# Mutating a minibinder against CDP-paratose 2-epimerase

The target was bacterial CDP-paratose 2-epimerase.

Target sequence: MTDHLLTRTIVIKRPREEVFEFFADASNLEQITPPELNFHILTTLPIEMRTGTLIDYQLRLYGFPMKWRTEITLWQPPEVFVDTQLKGPYQKWVHRHTFTEIEGRQTQIDDEVIFRLPLEPLSLLGLPLIRRQLDYIFDYRQKKVAELLG

Starting binder: SKLEKFLDALENNPDDPETILVKALQAVDEYKYYYENGYDDDDFGKIGFYAYFYIIFYFLFRYLRRR

Co-folded model of the target and the binder:
Amino acid sequence: MTDHLLTRTIVIKRPREEVFEFFADASNLEQITPPELNFHILTTLPIEMRTGTLIDYQLRLYGFPMKWRTEITLWQPPEVFVDTQLKGPYQKWVHRHTFTEIEGRQTQIDDEVIFRLPLEPLSLLGLPLIRRQLDYIFDYRQKKVAELLG
Amino acid sequence: SKLEKFLDALENNPDDPETILVKALQAVDEYKYYYENGYDDDDFGKIGFYAYFYIIFYFLFRYLRRR
Repeated sequence: MTDHLLTRTIVIKRPREEVFEFFADASNLEQITPPELNFHILTTLPIEMRTGTLIDYQLRLYGFPMKWRTEITLWQPPEVFVDTQLKGPYQKWVHRHTFTEIEGRQTQIDDEVIFRLPLEPLSLLGLPLIRRQLDYIFDYRQKKVAELLG
Repeated sequence: SKLEKFLDALENNPDDPETILVKALQAVDEYKYYYENGYDDDDFGKIGFYAYFYIIFYFLFRYLRRR
């Protein structure tokens, strides 16, 4: 079984605490997800974020409807948090968000996703489409974060 | 090399592509039924999702091979 990596980096002209607070509000996730995914949080809002928090949501990938359960496996404001898939399309999905302060006025956001497909090797047929979709989702996410924060 | 491993696995699969297609269609139909009725078994979700991709690639490859 093969782990796959996706990384993204962006710098936002906002203090780290403000940037982290944006991501700490789970309801903001809908705003930064492409609308054609029909992303919707099922867990009752507002959500208290801490290590162990569970978030259920639904979406459509290439029109296929699915439910996803994520656990916040690390919550260390304002520096880092990790969300880990408990239920969803992947065998493994671990998404680390790191927030680095630049001279007190700017924040570097590093996203690191480690994912693995279930049902290998047959699932590897879908890998190119999955990578393309993930690239699109994270490109859209970065665009919206920059628009909303700055 | 990952492509080679994938091709080797297909070569060792005893089911032919049409048989796999039928099973994939059944898996997607079964998942959609349970999804609409609020059942969210993680295994059905994974099987249904990747069966959905098999269906897509089956028709794409069939189209490309009809030259």

Every structure and outcome here came from computational prediction, and none was measured in an experiment.

## Helix 3 at the target's loops, and helix 1

The first variant, D42S, left predicted binding essentially unchanged. Asp42, in the binder's third helix, lay against target Lys87 and hydrogen-bonded to the backbone of target Gly88. Serine did both as well, suggesting that the negative charge was dispensable. The starting design remained the incumbent, the best design so far.

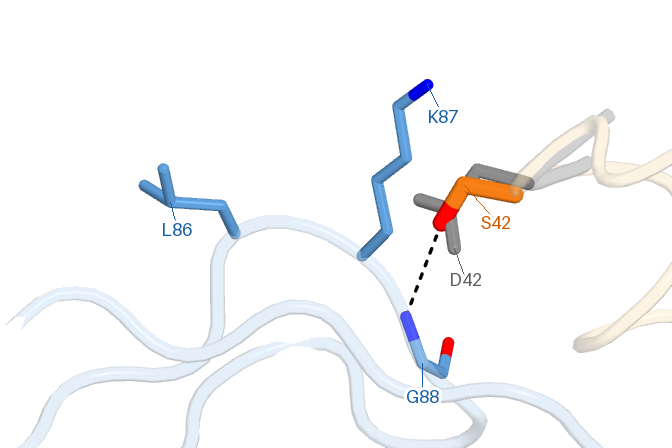
D42S near target Leu86, Lys87 and Gly88, with the old side chain gray, the new one orange and target residues blue. Dashes in these pictures mark polar contacts in a single prediction; some don't hold up in repeat predictions, and the text doesn't count them.

Y50Q weakened predicted binding and was dropped. Tyr50, further along helix 3, had rested against target Pro118, Ser123 and Ile130 and hydrogen-bonded to the Pro89 backbone. The variant could not be placed reliably, but glutamine probably lacked the broad ring surface that suited those largely nonpolar neighbors.

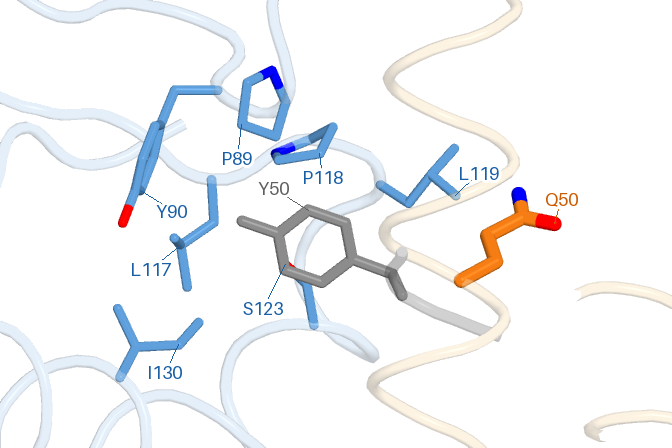
Y50Q with target Pro89, Pro118, Ser123 and Ile130.

K5D, in helix 1, strengthened predicted binding and became the incumbent. Neither lysine nor aspartate made steady contact with the target, and binder Tyr50 lost its hydrogen bond to target Pro89. The contacts did not explain this result.

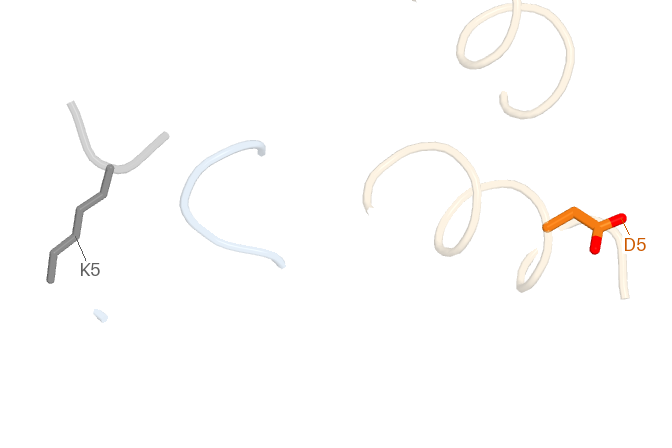
K5D, with the old binder laid onto the new pose and no target residue close enough to draw.

K46Q, made on the K5D design, was a predicted loss. In helix 3, Lys46 had hydrogen-bonded to the backbone of target Gly88 and touched target Pro118. No dependable pose emerged for glutamine, which may have been a poorer partner for the backbone because it is shorter and uncharged.

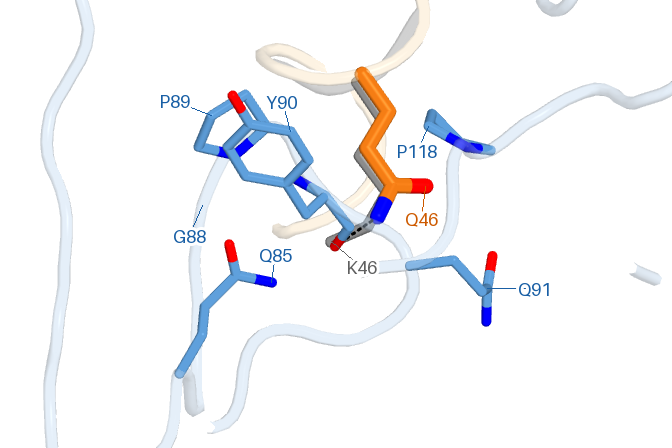
K46Q with target Gly88, Pro89, Tyr90 and Pro118.

With Y50R, predicted binding was much weaker. The incumbent's Tyr50 sat among target Pro118, Leu119, Ser123 and Ile130. The arginine variant's placement was uncertain, but burying a charge in such a greasy patch would plausibly cost more than burying neutral glutamine.

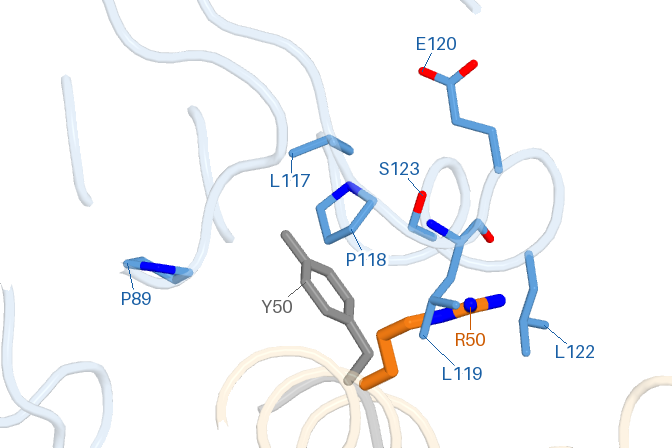
Y50R laid onto the earlier design's pose, near target Pro89, Pro118, Leu119 and Ser123.

F49W was expected to hurt binding. Phe49 on helix 3 had nestled among target Leu61, Phe64, Met66 and Pro89. Tryptophan is also aromatic and hydrophobic, so its extra bulk was the likely problem, although there was no trustworthy pose to confirm it.

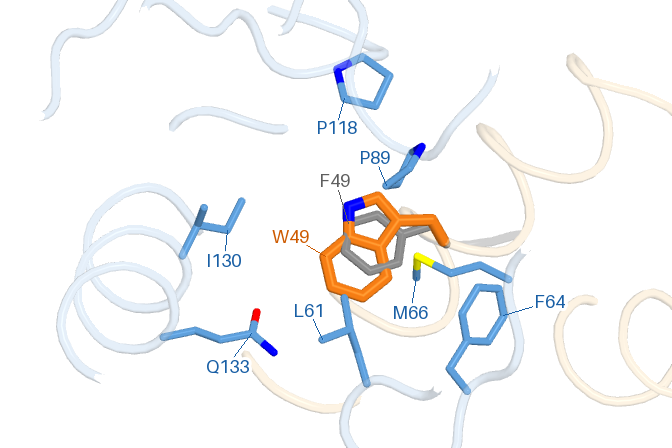
F49W among target Leu61, Phe64, Met66 and Pro89.

Combining K46E and Y52W produced a large predicted loss. Glutamate reversed the charge facing the backbone of target Gly88. Tryptophan replaced binder Tyr52, which had hydrogen-bonded to the backbone of target Tyr62 and leaned on that residue and Phe64. With the complex poorly defined and neither mutation tried alone, the blame could not be divided.

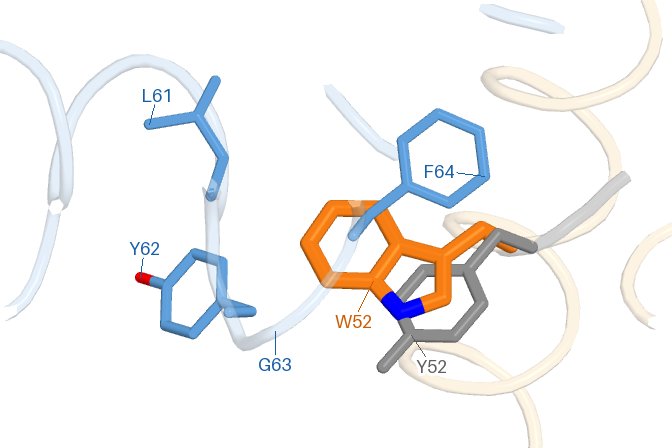
The Y52W mutation beside target Leu61, Tyr62, Gly63 and Phe64.

Y50W made no appreciable difference to predicted binding, so the K5D design stayed. Tryptophan retained tyrosine's contacts, reached target Leu117 and hydrogen-bonded to the Pro89 backbone. Elsewhere, binder Phe49 gained target Tyr62, while binder Tyr31 and Lys46 lost packing against target Pro65 and Pro118, respectively. Set beside glutamine and arginine, this suggested that position 50 needed an aromatic ring and had room for a larger one.

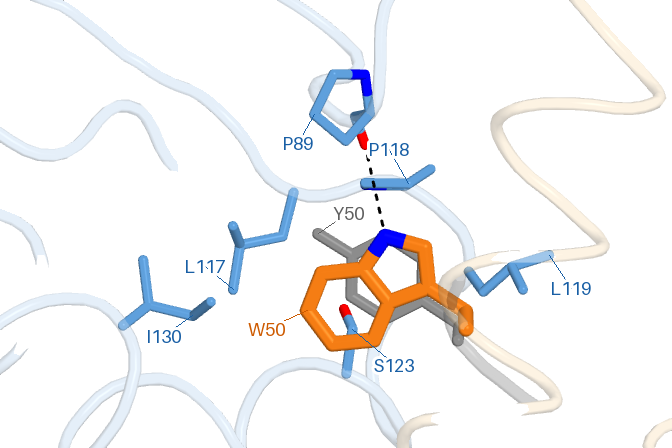
Y50W with target Pro89, Leu117, Pro118, Leu119 and Ile130.

## Around target Met66 and Lys67

G45I brought a predicted gain and joined K5D in the incumbent. Gly45 in helix 3 had only grazed target Phe64, whereas isoleucine reached target Met66 and Gly88. Binder Lys46 also gained a hydrogen bond to the backbone of target Tyr90, and binder Asp40 met target Lys67. Isoleucine probably filled vacant space with nonpolar surface, and replacing flexible glycine may have steadied the helix.

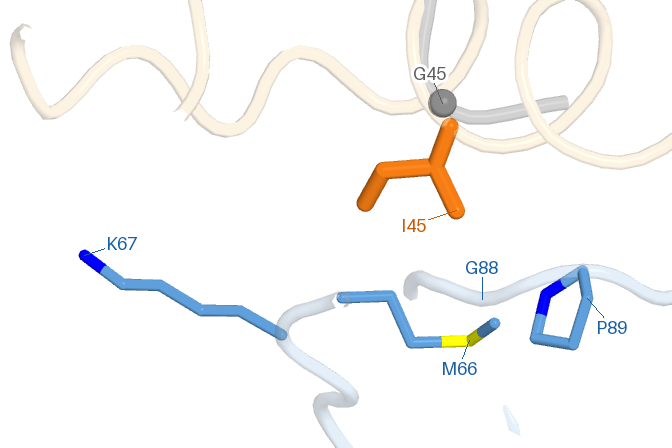
G45I with target Met66, Lys67, Gly88 and Pro89.

Predicted binding fell sharply with F49Y. Tyrosine lost phenylalanine's contact with target Leu61 and hydrogen-bonded to the backbone of target Lys67 as the binder shifted. New contacts formed, including a salt bridge from binder Asp42 to target Lys87, but helix 1 lost its hold on target Leu119 and Leu122. The hydroxyl apparently suited the hydrophobic pocket poorly and found a partner only in a less favorable pose.

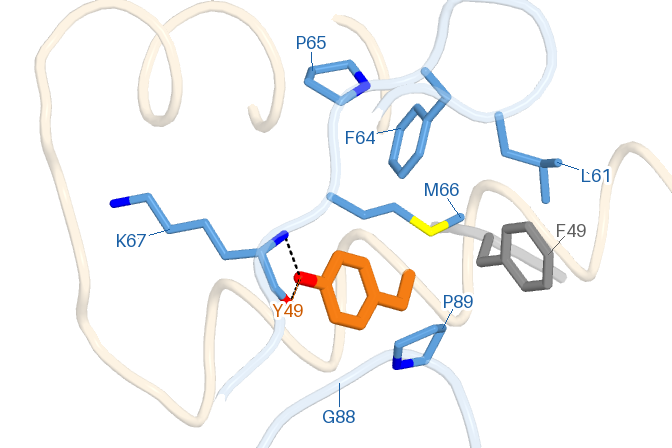
F49Y with target Leu61, Phe64, Met66, Lys67 and Pro89.

Y35F and G38N together weakened predicted binding. In helix 2, Phe35 kept tyrosine's contacts with target Pro65, Met66 and Lys67 and added Gln58. In the binder's following loop, Asn38 hydrogen-bonded to target Lys67, which glycine had merely brushed. These added contacts did not account for the loss. Removing the hydroxyl or the loop's flexible glycine could have been responsible.

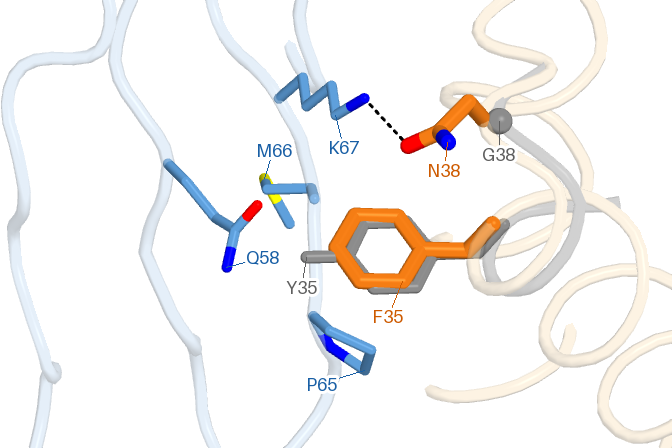
Y35F and G38N with target Gln58, Pro65, Met66 and Lys67.

## Around target Pro118 and Leu119

L7V was neutral for predicted binding and was not kept. Leu7 in helix 1 had rested on target Leu119, which the shorter valine scarcely reached. That contact alone therefore seemed to contribute little.

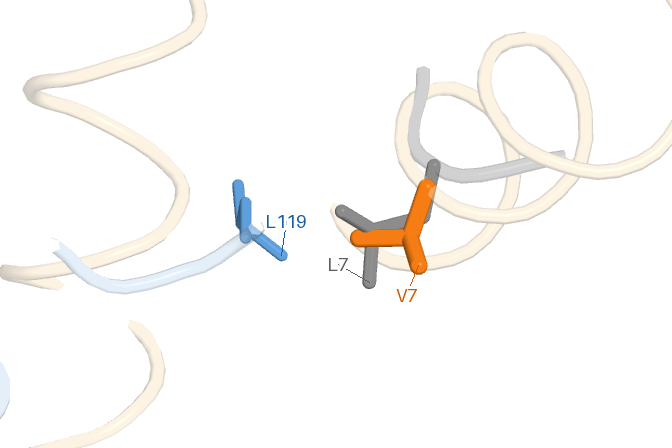
L7V beside target Leu119.

The pair K46D and F53L was expected to hurt binding badly. Binder Asp46 still touched target Pro118 but lost lysine's hydrogen bonds to the Gly88 and Tyr90 backbone, and binder Asp42 lost its own bond to target Gly88. A carboxylate cannot donate hydrogen bonds as lysine does. Binder Leu53 kept target Ile130 but gave up phenylalanine's contacts with Tyr62 and Leu129. This variant alone could not separate the two effects.

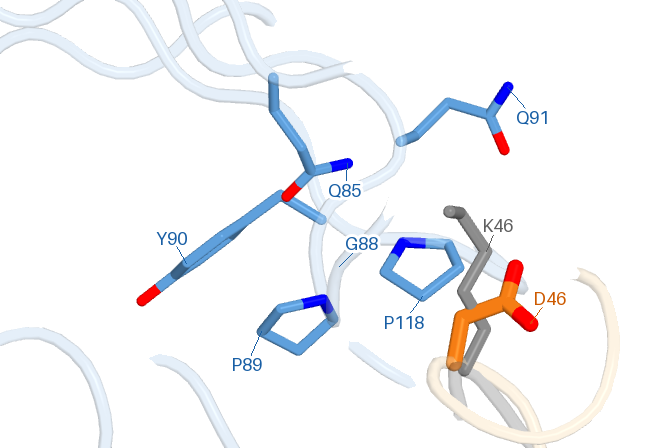
The K46D mutation with target Gly88, Pro89, Tyr90 and Pro118.

K46Y gave weaker predicted binding. The ring lay against target Pro118 and Leu119, but lysine's backbone hydrogen bonds disappeared, as did the salt bridge between binder Asp40 and target Lys87. Extra nonpolar contact seemed a poor trade for those polar interactions.

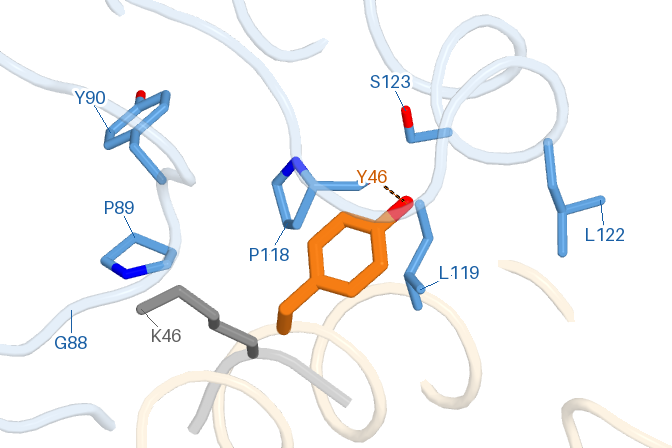
K46Y with target Gly88, Tyr90, Pro118 and Leu119.

## Hydrophobic contacts along helices 2 and 3

Y35L led to a predicted loss. Leucine still touched target Pro65 and Lys67 but no longer reached Met66, and binder Asp40 slipped off target Lys67. Tyrosine's flat ring probably covered this target strand better than a shorter, branched side chain could.

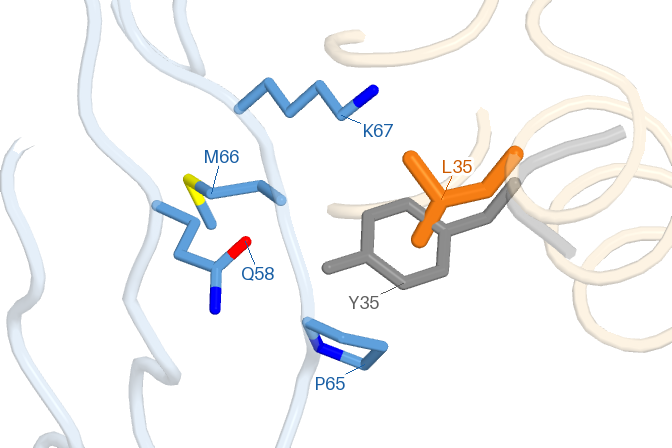
Y35L with target Gln58, Pro65, Met66 and Lys67.

The pair F53L and F57L made predicted binding much stronger, and both entered the incumbent. Binder Leu53 again kept only target Ile130. Binder Phe57 had only skimmed target Leu125 in the previous incumbent, whereas Leu57 settled against Leu125 and Leu129. Binder Ile56 took over target Tyr62 and Leu129, the contacts that position 53 gave up. The smaller side chains may have let helix 3 fit the target's helix more snugly. Neither mutation could be credited alone, though the result made K46D the likelier culprit in the earlier pairing with F53L.

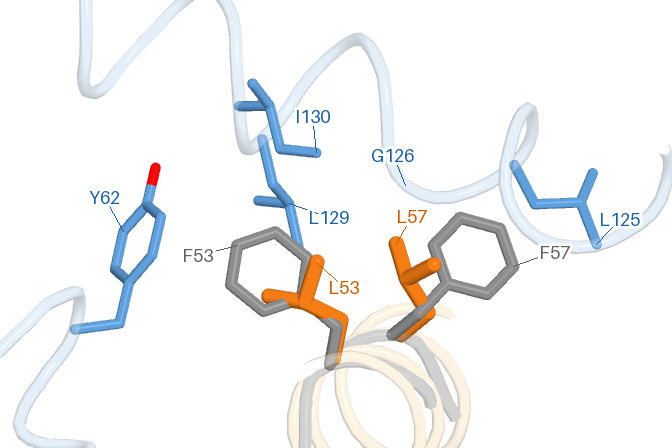
F53L and F57L with target Tyr62, Leu125, Leu129 and Ile130.

K46T with F49E caused a steep predicted loss. Binder Thr46 hardly reached target Lys87 and Gly88 and lacked lysine's hydrogen bonds. Binder Glu49 kept only Met66 of the target's pocket and hydrogen-bonded to the Lys67 backbone. As with F49Y, the binder shifted and helix 1 left target Leu119 and Leu122. A charge probably suited that pocket poorly, though both mutations may have contributed.

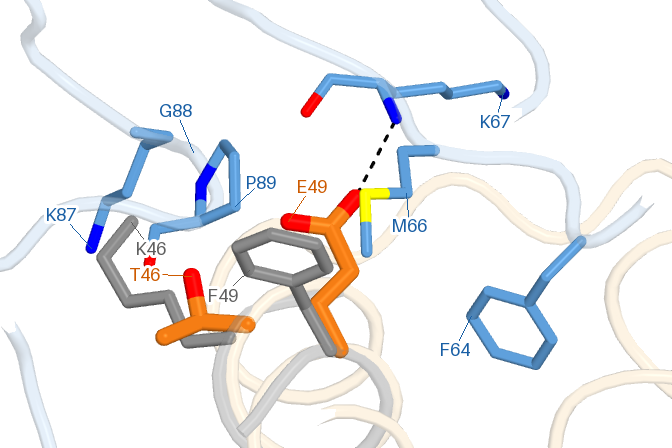
F49E and K46T, with the old binder laid onto the new pose, near target Met66, Lys67, Lys87 and Gly88.

F49S greatly weakened predicted binding. Serine touched only target Pro89, abandoning Leu61, Phe64 and Met66, and binder Ile45 also lost target Met66. A small polar side chain presumably left the hydrophobic pocket mostly empty.

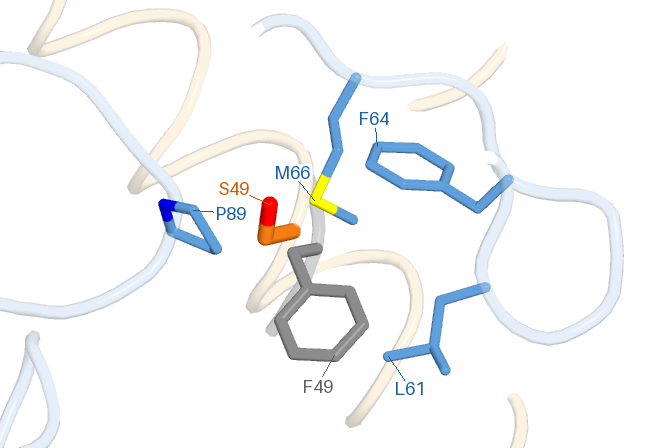
F49S among target Leu61, Phe64, Met66 and Pro89.

## The whole interface

The best design carried K5D, G45I, F53L and F57L, and its predicted binding was much stronger than that of the starting binder.

Final binder: SKLEDFLDALENNPDDPETILVKALQAVDEYKYYYENGYDDDDFIKIGFYAYLYIILYFLFRYLRRR

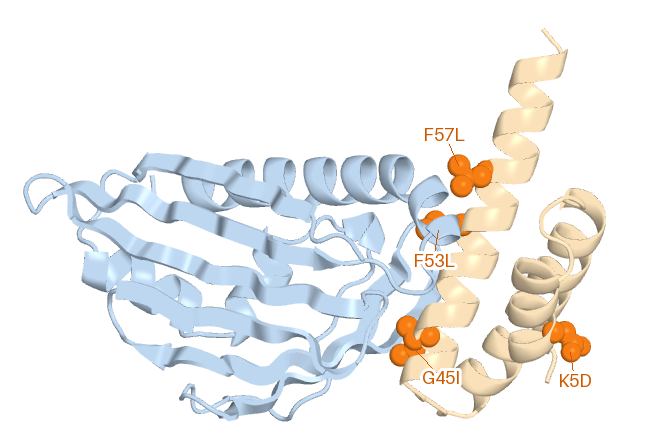
The final complex, with the target pale blue, the binder pale orange and side chains that differ from the start as orange spheres.

The predictions favored an interface carried by helix 3. Phenylalanine at binder position 49 suited the target's Leu61, Phe64, Met66 and Pro89 pocket better than any larger, smaller or more polar replacement tried. Lysine was preferred at 46, where it hydrogen-bonded to the target's backbone, and position 50 accepted either tyrosine or tryptophan. Aliphatic side chains did well nearby: isoleucine at 45, and leucines together at 53 and 57 against the target's helix. On helix 2, tyrosine remained the best choice tried at 35. Aspartate at 5 helped for no visible reason, while positions 7 and 42 tolerated smaller residues.

The predictions argued against polar groups or extra bulk at 49, nonaromatic polar residues at 50, and giving up the lysine at 46. They also cautioned against judging a mutation by its new contacts alone, since several variants gained a hydrogen bond and were still predicted to bind more weakly.